Client: My target is a DUF2442 domain-containing protein from Alphaproteobacteria: MAELTDAAIDAALERGRLAHAQEPRAAAARYDRGEGLVIVDLENGCVFAFPPRLVAGLDGATADQLAAVRILGRGYGLHWEELDVDLSLPGLMAGRFGPGI

The starting minibinder is: SFASIEALKAAVKKIIAEVDRSNISKKNKKKIKRVLKRMLAQSTMKEILQMASKLGKLLFEIQRKSKTPNKSMMRVARMLLRLLI

The predicted pose of the binder on its target:
Amino acid sequence: MAELTDAAIDAALERGRLAHAQEPRAAAARYDRGEGLVIVDLENGCVFAFPPRLVAGLDGATADQLAAVRILGRGYGLHWEELDVDLSLPGLMAGRFGPGI
Amino acid sequence: SFASIEALKAAVKKIIAEVDRSNISKKNKKKIKRVLKRMLAQSTMKEILQMASKLGKLLFEIQRKSKTPNKSMMRVARMLLRLLI
């Protein structure tokens, strides 16, 4: 389990821009009502899509709620304000869809 | 985007206020606020935004990996990442 320590903070603040430049970033995100999929356009031109039921906080949400997805951190993450759901692009690319998944 | 460093620093002060009223542990509040106060001491928007990105990602990933995530910590992480848009 990662813990908030002075060492973790110092390491994070020292991390170079190269690591950030190599991380996948979302250029846009939306909910496709016709296909029932969250669609994420990556800055590298790839498209990533997933069904919301893979994410515990999104399963059972209405289309209007799902459509309210917003990008965080210049594409680092996705956020649904009303549903209080957060996903990171590194987590999604590793097949992780939220806490404990 | 922020129109000025003053507007960005005002947003950082709002994050400090959110940390203060949160249920985050006293120990973690101190660690987080130490970084936020260092952000207020920076002379360029670029430096502040880089620190916000780094702290925001750290807090986000700690909470995402936790079996017992703290909703207030995640909210603070989101506020930091939103400074970037």
């Amino acid at each position: 389990m990662a813990e908030l320590t002075d060492a973790a903070i110092d390491a994070a603040l020292e991390r170079g821009r190269l690591a950030h430049a190599q991380e996948p970033r979302a250029a846009a995100a939306r909910y496709d009502r016709g296909e029932g999929l969250v669609i994420v356009d990556l800055e590298n031109g790839c498209v990533f899509a997933f069904p919301p039921r893979l994410v515990a906080g999104l399963d059972g949400a209405t289309a209007d709620q799902l459509a309210a997805v917003r990008i965080l951190g210049r594409g680092y993450g996705l956020h649904w304000e009303e549903l209080d759901v957060d996903l990171s692009l590194p987590g999604l690319m590793a097949g992780r869809f939220g806490p404990g998944i | 985007s922020f129109a000025s460093i003053e507007a960005l620093k005002a947003a950082v002060k709002k994050i400090i206020a959110e940390v203060d009223r949160s249920n985050i542990s006293k120990k973690n509040k101190k660690k987080i606020k130490r970084v936020l106060k260092r952000m207020l001491a920076q002379s360029t928007m670029k430096e502040i935004l880089q620190m916000a990105s780094k702290l925001g990602k750290l807090l986000f990933e700690i909470q995402r990996k936790s079996k017992t995530p703290n909703k207030s910590m995640m909210r603070v992480a989101r506020m930091l990442l939103r400074l970037l848009i």

Consultant: All the structures and binding outcomes here are computed predictions, and none has been measured.

Client: Binder R78 forms salt bridges with target D84 and D86 and rests against L72 and H79. Is R78E an improvement or a regression?

Consultant: A large predicted regression. No reliable complex emerges, probably because glutamate puts a negative charge beside two aspartates.

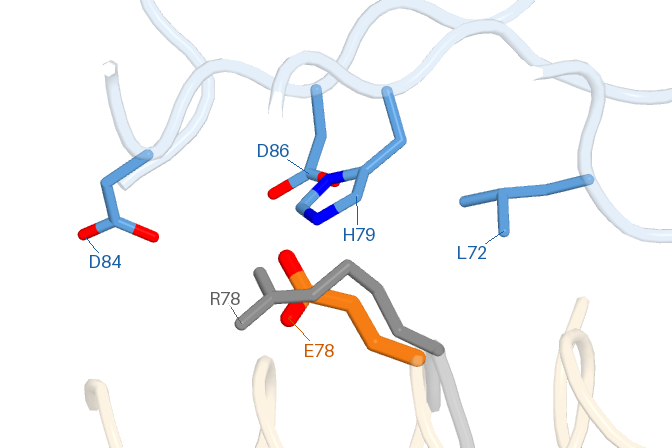
R78E near target L72, H79, D84 and D86, with the old side chain gray, the new one orange and target residues blue. Only one of the repeated predictions is pictured each time, with dashes for its possible hydrogen bonds; the description keeps to bonds found in a majority of the models.

Client: Binder K57 pairs with target E23 and touches Y76, while binder R82 pairs with target E81 and touches L72. Is K57D/R82E likely to gain or lose affinity?

Consultant: It is expected to lose a great deal, and has no convincing bound arrangement. Both reversals could repel target glutamates, but their effects can't be separated.

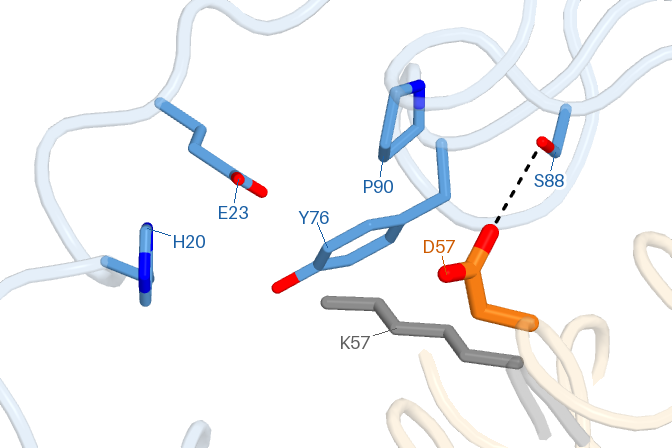
K57D near target H20, E23 and Y76.

Client: Binder I62 lies against target A2 and L4. Weaker or stronger with I62L?

Consultant: Neither, as modelled. Leucine, similarly sized and nonpolar, meets the same residues. The start remains the best design so far.

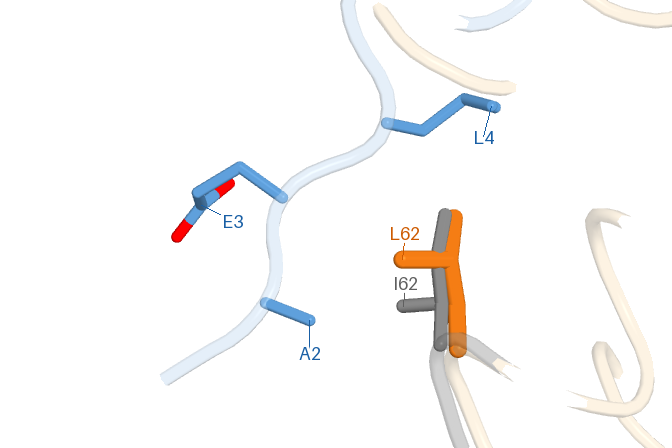
I62L beside target A2, E3 and L4.

Client: Binder R38 only grazes target L13. Is R38F worth synthesizing for tighter binding?

Consultant: No, it is predicted to bind far worse, with no dependable placement on the target. The arginine's slight contact doesn't explain that loss.

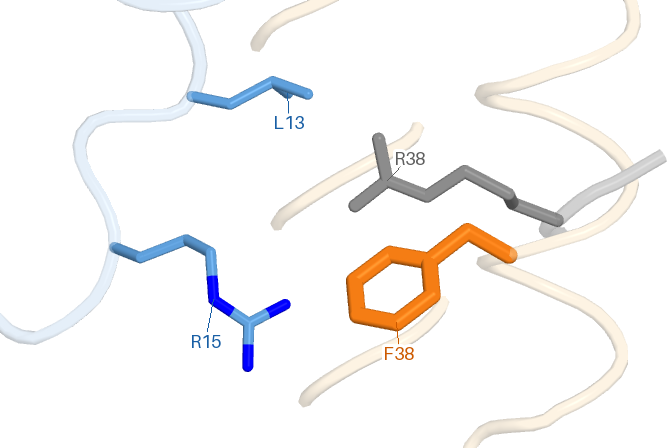
R38F near target L13 and R15.

Client: What does K57R do to binding, given the lysine's contacts with target E23 and Y76?

Consultant: It leaves predicted binding about the same, so the start stays. Arginine keeps the Y76 contact but loses the salt bridge and approaches the target's positive R25, suggesting that the bridge is dispensable.

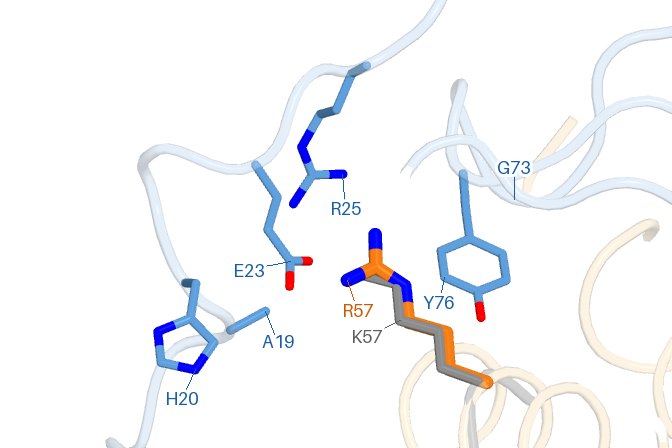
K57R among target E23, R25 and Y76.

Client: Binder R64 sits close to target R96. Is R64E an improvement or a regression?

Consultant: A large predicted improvement, making this the best design so far. Glutamate forms a salt bridge with R96 and hydrogen bonds with the backbone and side chain of target S88. Turning repulsion into attraction likely helps, even though binder E61 loses its contacts with target Y76 and S88.

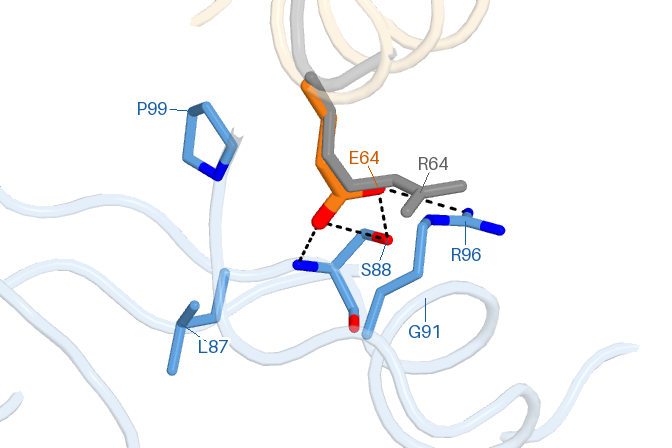
R64E near target S88 and R96.

Client: With R64E in place, binder K57 contacts target H20, E23 and Y76. Should K57W gain or lose affinity?

Consultant: The prediction is a steep loss. Tryptophan lies against target Y76 and S88, without the bonds to H20 and E23. Since arginine is tolerated without the salt bridge, the bulky ring may be the problem.

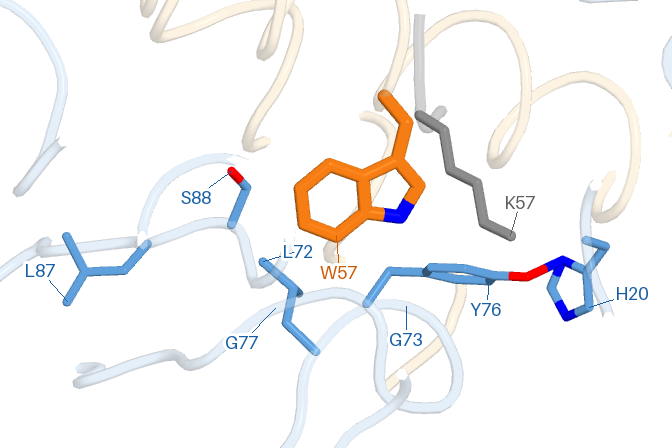
K57W among target H20, Y76 and S88.

Client: Binder R78 still bridges target D84 and D86, and binder L84 touches target G73 and R74. Weaker or stronger with R78Y/L84W?

Consultant: Much weaker, by prediction. The tyrosine touches target L72 and D86 but forms no salt bridges, while the tryptophan contacts target R74. Losing the charge at 78 is a plausible cause, consistent with R78E, though L84W may contribute.

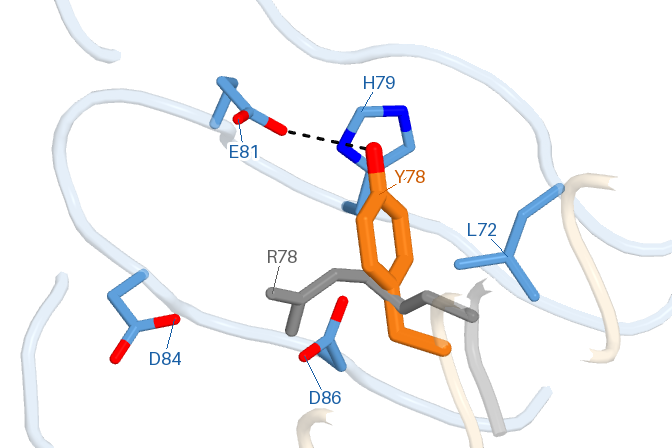
R78Y near target L72, D84 and D86.

Client: Binder K57 meets target H20, E23 and Y76, and binder L81 rests on target L72 and Y76. Is K57L/L81N worth making?

Consultant: No, computed binding is far worse, with no trustworthy complex. Polar asparagine may suit that hydrophobic patch poorly, but this mutant doesn't isolate either mutation.

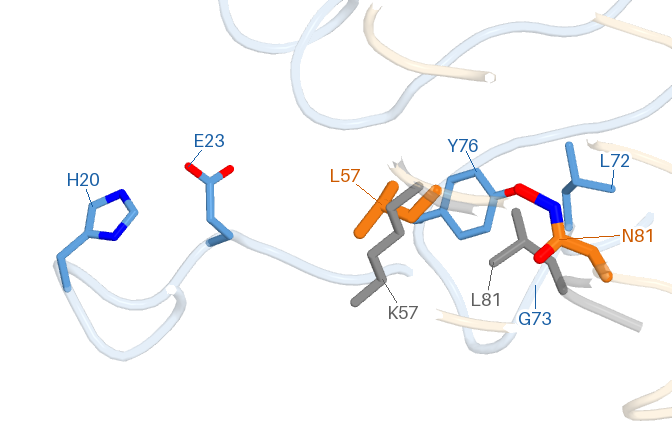
K57L and L81N with target H20, E23, L72 and Y76.

Client: Binder Q63 hardly reaches target P99. Explain what Q63Y does to binding.

Consultant: It greatly enhances predicted binding. Tyrosine settles against P99, and aromatic rings often pair well with proline, which may explain the gain. Binder K71 also adds a hydrogen bond to the backbone of target D84. The best design so far now carries Q63Y/R64E.

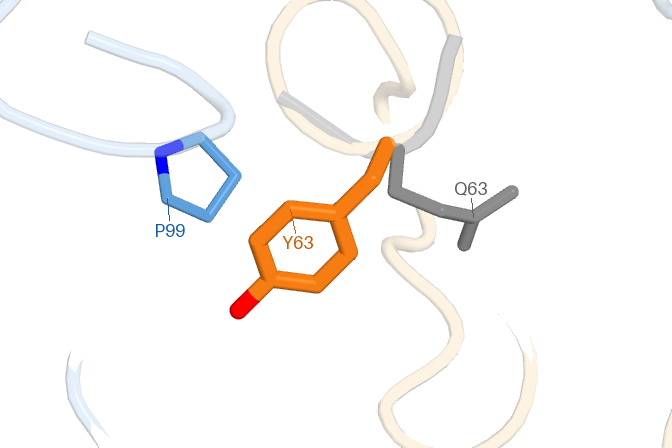
Q63Y beside target P99.

Client: Binder F60 nestles among target Y76, D86, L87 and S88. Is F60S an improvement or a regression?

Consultant: A predicted regression. Of those contacts, serine keeps only Y76, probably being too small to fill the space the ring occupies.

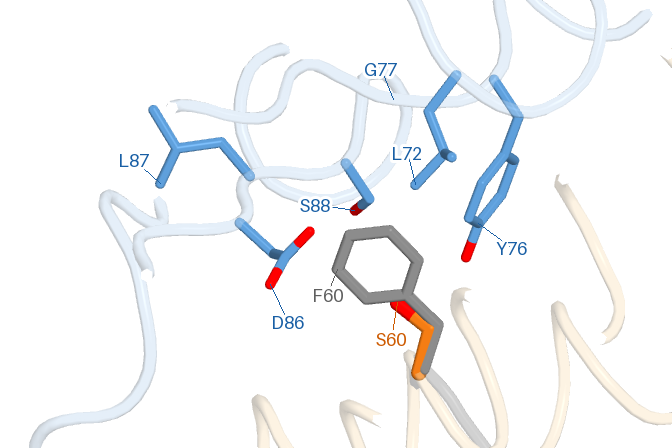
F60S among target Y76, D86, L87 and S88.

Client: Binder E61 now has no consistent contact with the target. Is E61Q likely to gain or lose affinity?

Consultant: Likely neither, as predicted affinity holds. Glutamine merely brushes target Y76, so this position seems to contribute little here. E61 stays.

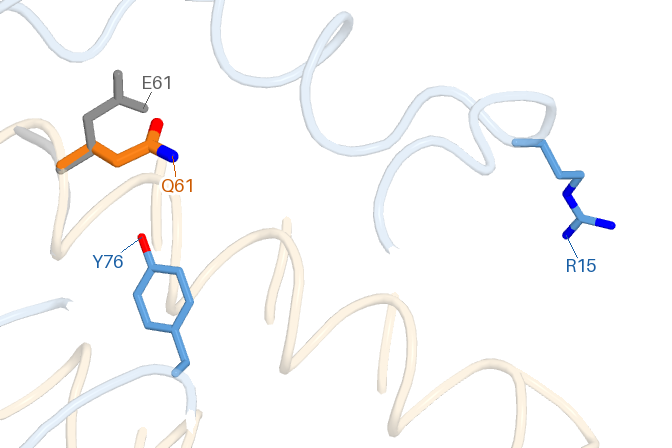
E61Q near target R15 and Y76.

Client: Binder K65 lies against the like-charged target R96, and the binder's last residue, I85, has no lasting contact. Weaker or stronger with K65Y/I85D?

Consultant: Stronger, as modelled, and both mutations join the best design so far. Tyrosine rests against R96 without the repulsion, and aspartate hydrogen bonds to the backbone of target G73 and R74. Either or both could explain the gain. Meanwhile, binder E64 trades its salt bridge with R96 for a hydrogen bond from its own backbone.

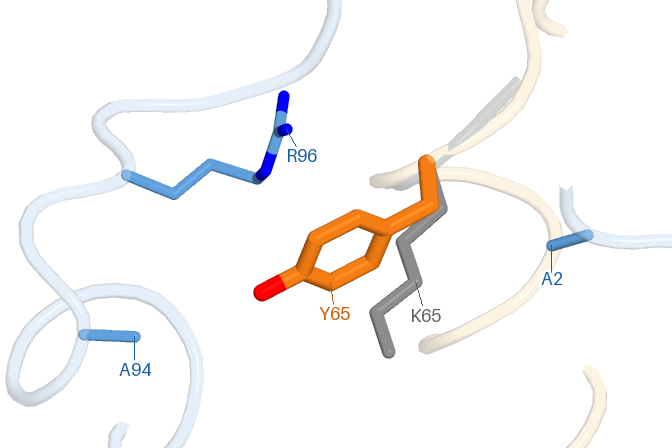
K65Y near target A2, A94 and R96.

Client: Binder K57 still hydrogen bonds to target H20, pairs with E23 and touches Y76. Is K57M worth synthesizing for tighter binding?

Consultant: Probably not, since predicted binding looks unchanged, and K57 stays. Methionine lies along target H20 and Y76, suggesting that a long, flexible chain matters more here than a positive charge.

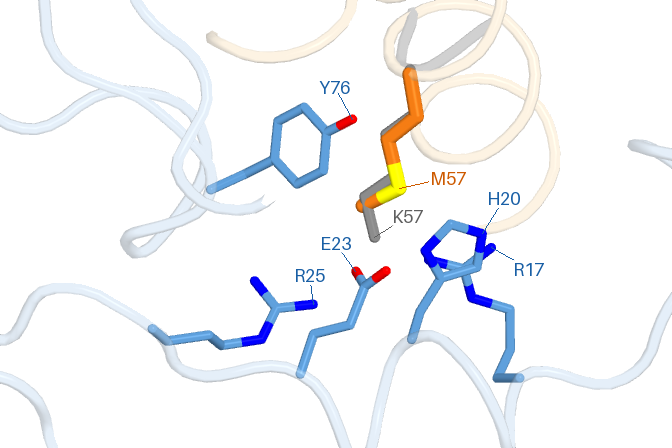
K57M among target H20, E23 and Y76.

Client: Binder R34 forms a salt bridge with target D6, and binder M74 touches target D86. What does R34H/M74R do?

Consultant: It impairs predicted binding. Histidine makes no stable contact, while the new arginine bridges target D84 and D86. Binder K54 also loses its hydrogen bonds to the backbone of target L13 and R15. The losses may outweigh the new bridges, or arginine may fit poorly, so neither mutation can be singled out.

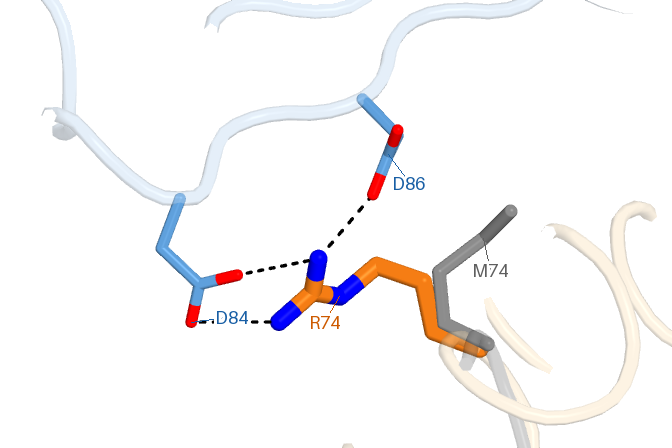
M74R beside target D84 and D86.

Client: And M74Y, replacing that same methionine against target D86: improvement or regression?

Consultant: A large predicted regression. Tyrosine hydrogen bonds to target D86 and the backbone of D84, while binder R82 loses contact with target L72. These contacts don't readily explain so large a drop, though the rigid ring may be hard to accommodate.

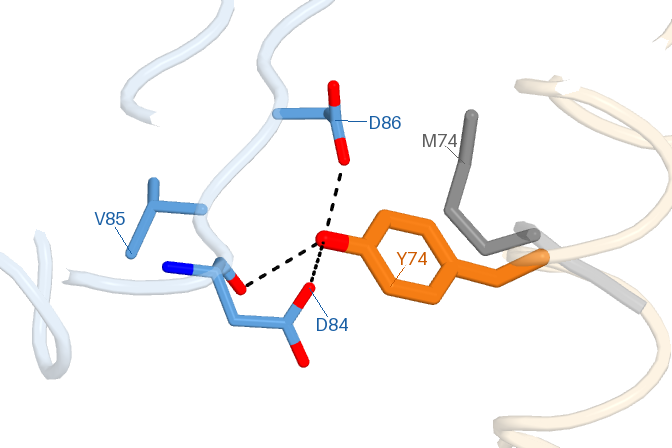
M74Y near target D84, V85 and D86.

Client: Which design ranks highest overall?

Consultant: The Q63Y/R64E/K65Y/I85D mutant, which has a confidently modelled interface and is predicted to bind far better than the start: SFASIEALKAAVKKIIAEVDRSNISKKNKKKIKRVLKRMLAQSTMKEILQMASKLGKLLFEIYEYSKTPNKSMMRVARMLLRLLD

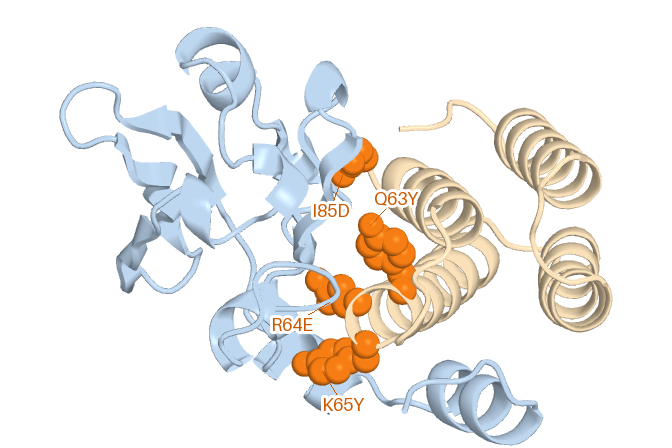
The whole final complex, with the target pale blue, the binder pale orange and the side chains that differ from the start as orange spheres.

Client: So what does this target want from a binder?

Consultant: The predictions favor positive charge facing the target's acidic E81, D84 and D86, supplied by binder K71, R82 and R78, with the clearest evidence for R78. Near target S88 and R96 they favor glutamate at binder position 64. They also favor aromatic rings, with binder F60 against target Y76 and L87, and binder Y63 against target P99. Binder Y65 and D85 are supported only as a pair.

Nonpolar side chains carry much of the remaining modelled interface. Binder I32, V35, L58, L59 and I62 cover the target's N-terminal stretch around L4, I9 and L13, and binder L81 covers target L72 and Y76. Flexible chains are favored at binder position 57, and methionine at 74.

The predictions argue against reversing the charge of binder R78, shrinking F60, or placing bulky rings at binder positions 38, 57 or 74. Extra hydrogen bonds or salt bridges alone don't ensure better predicted binding.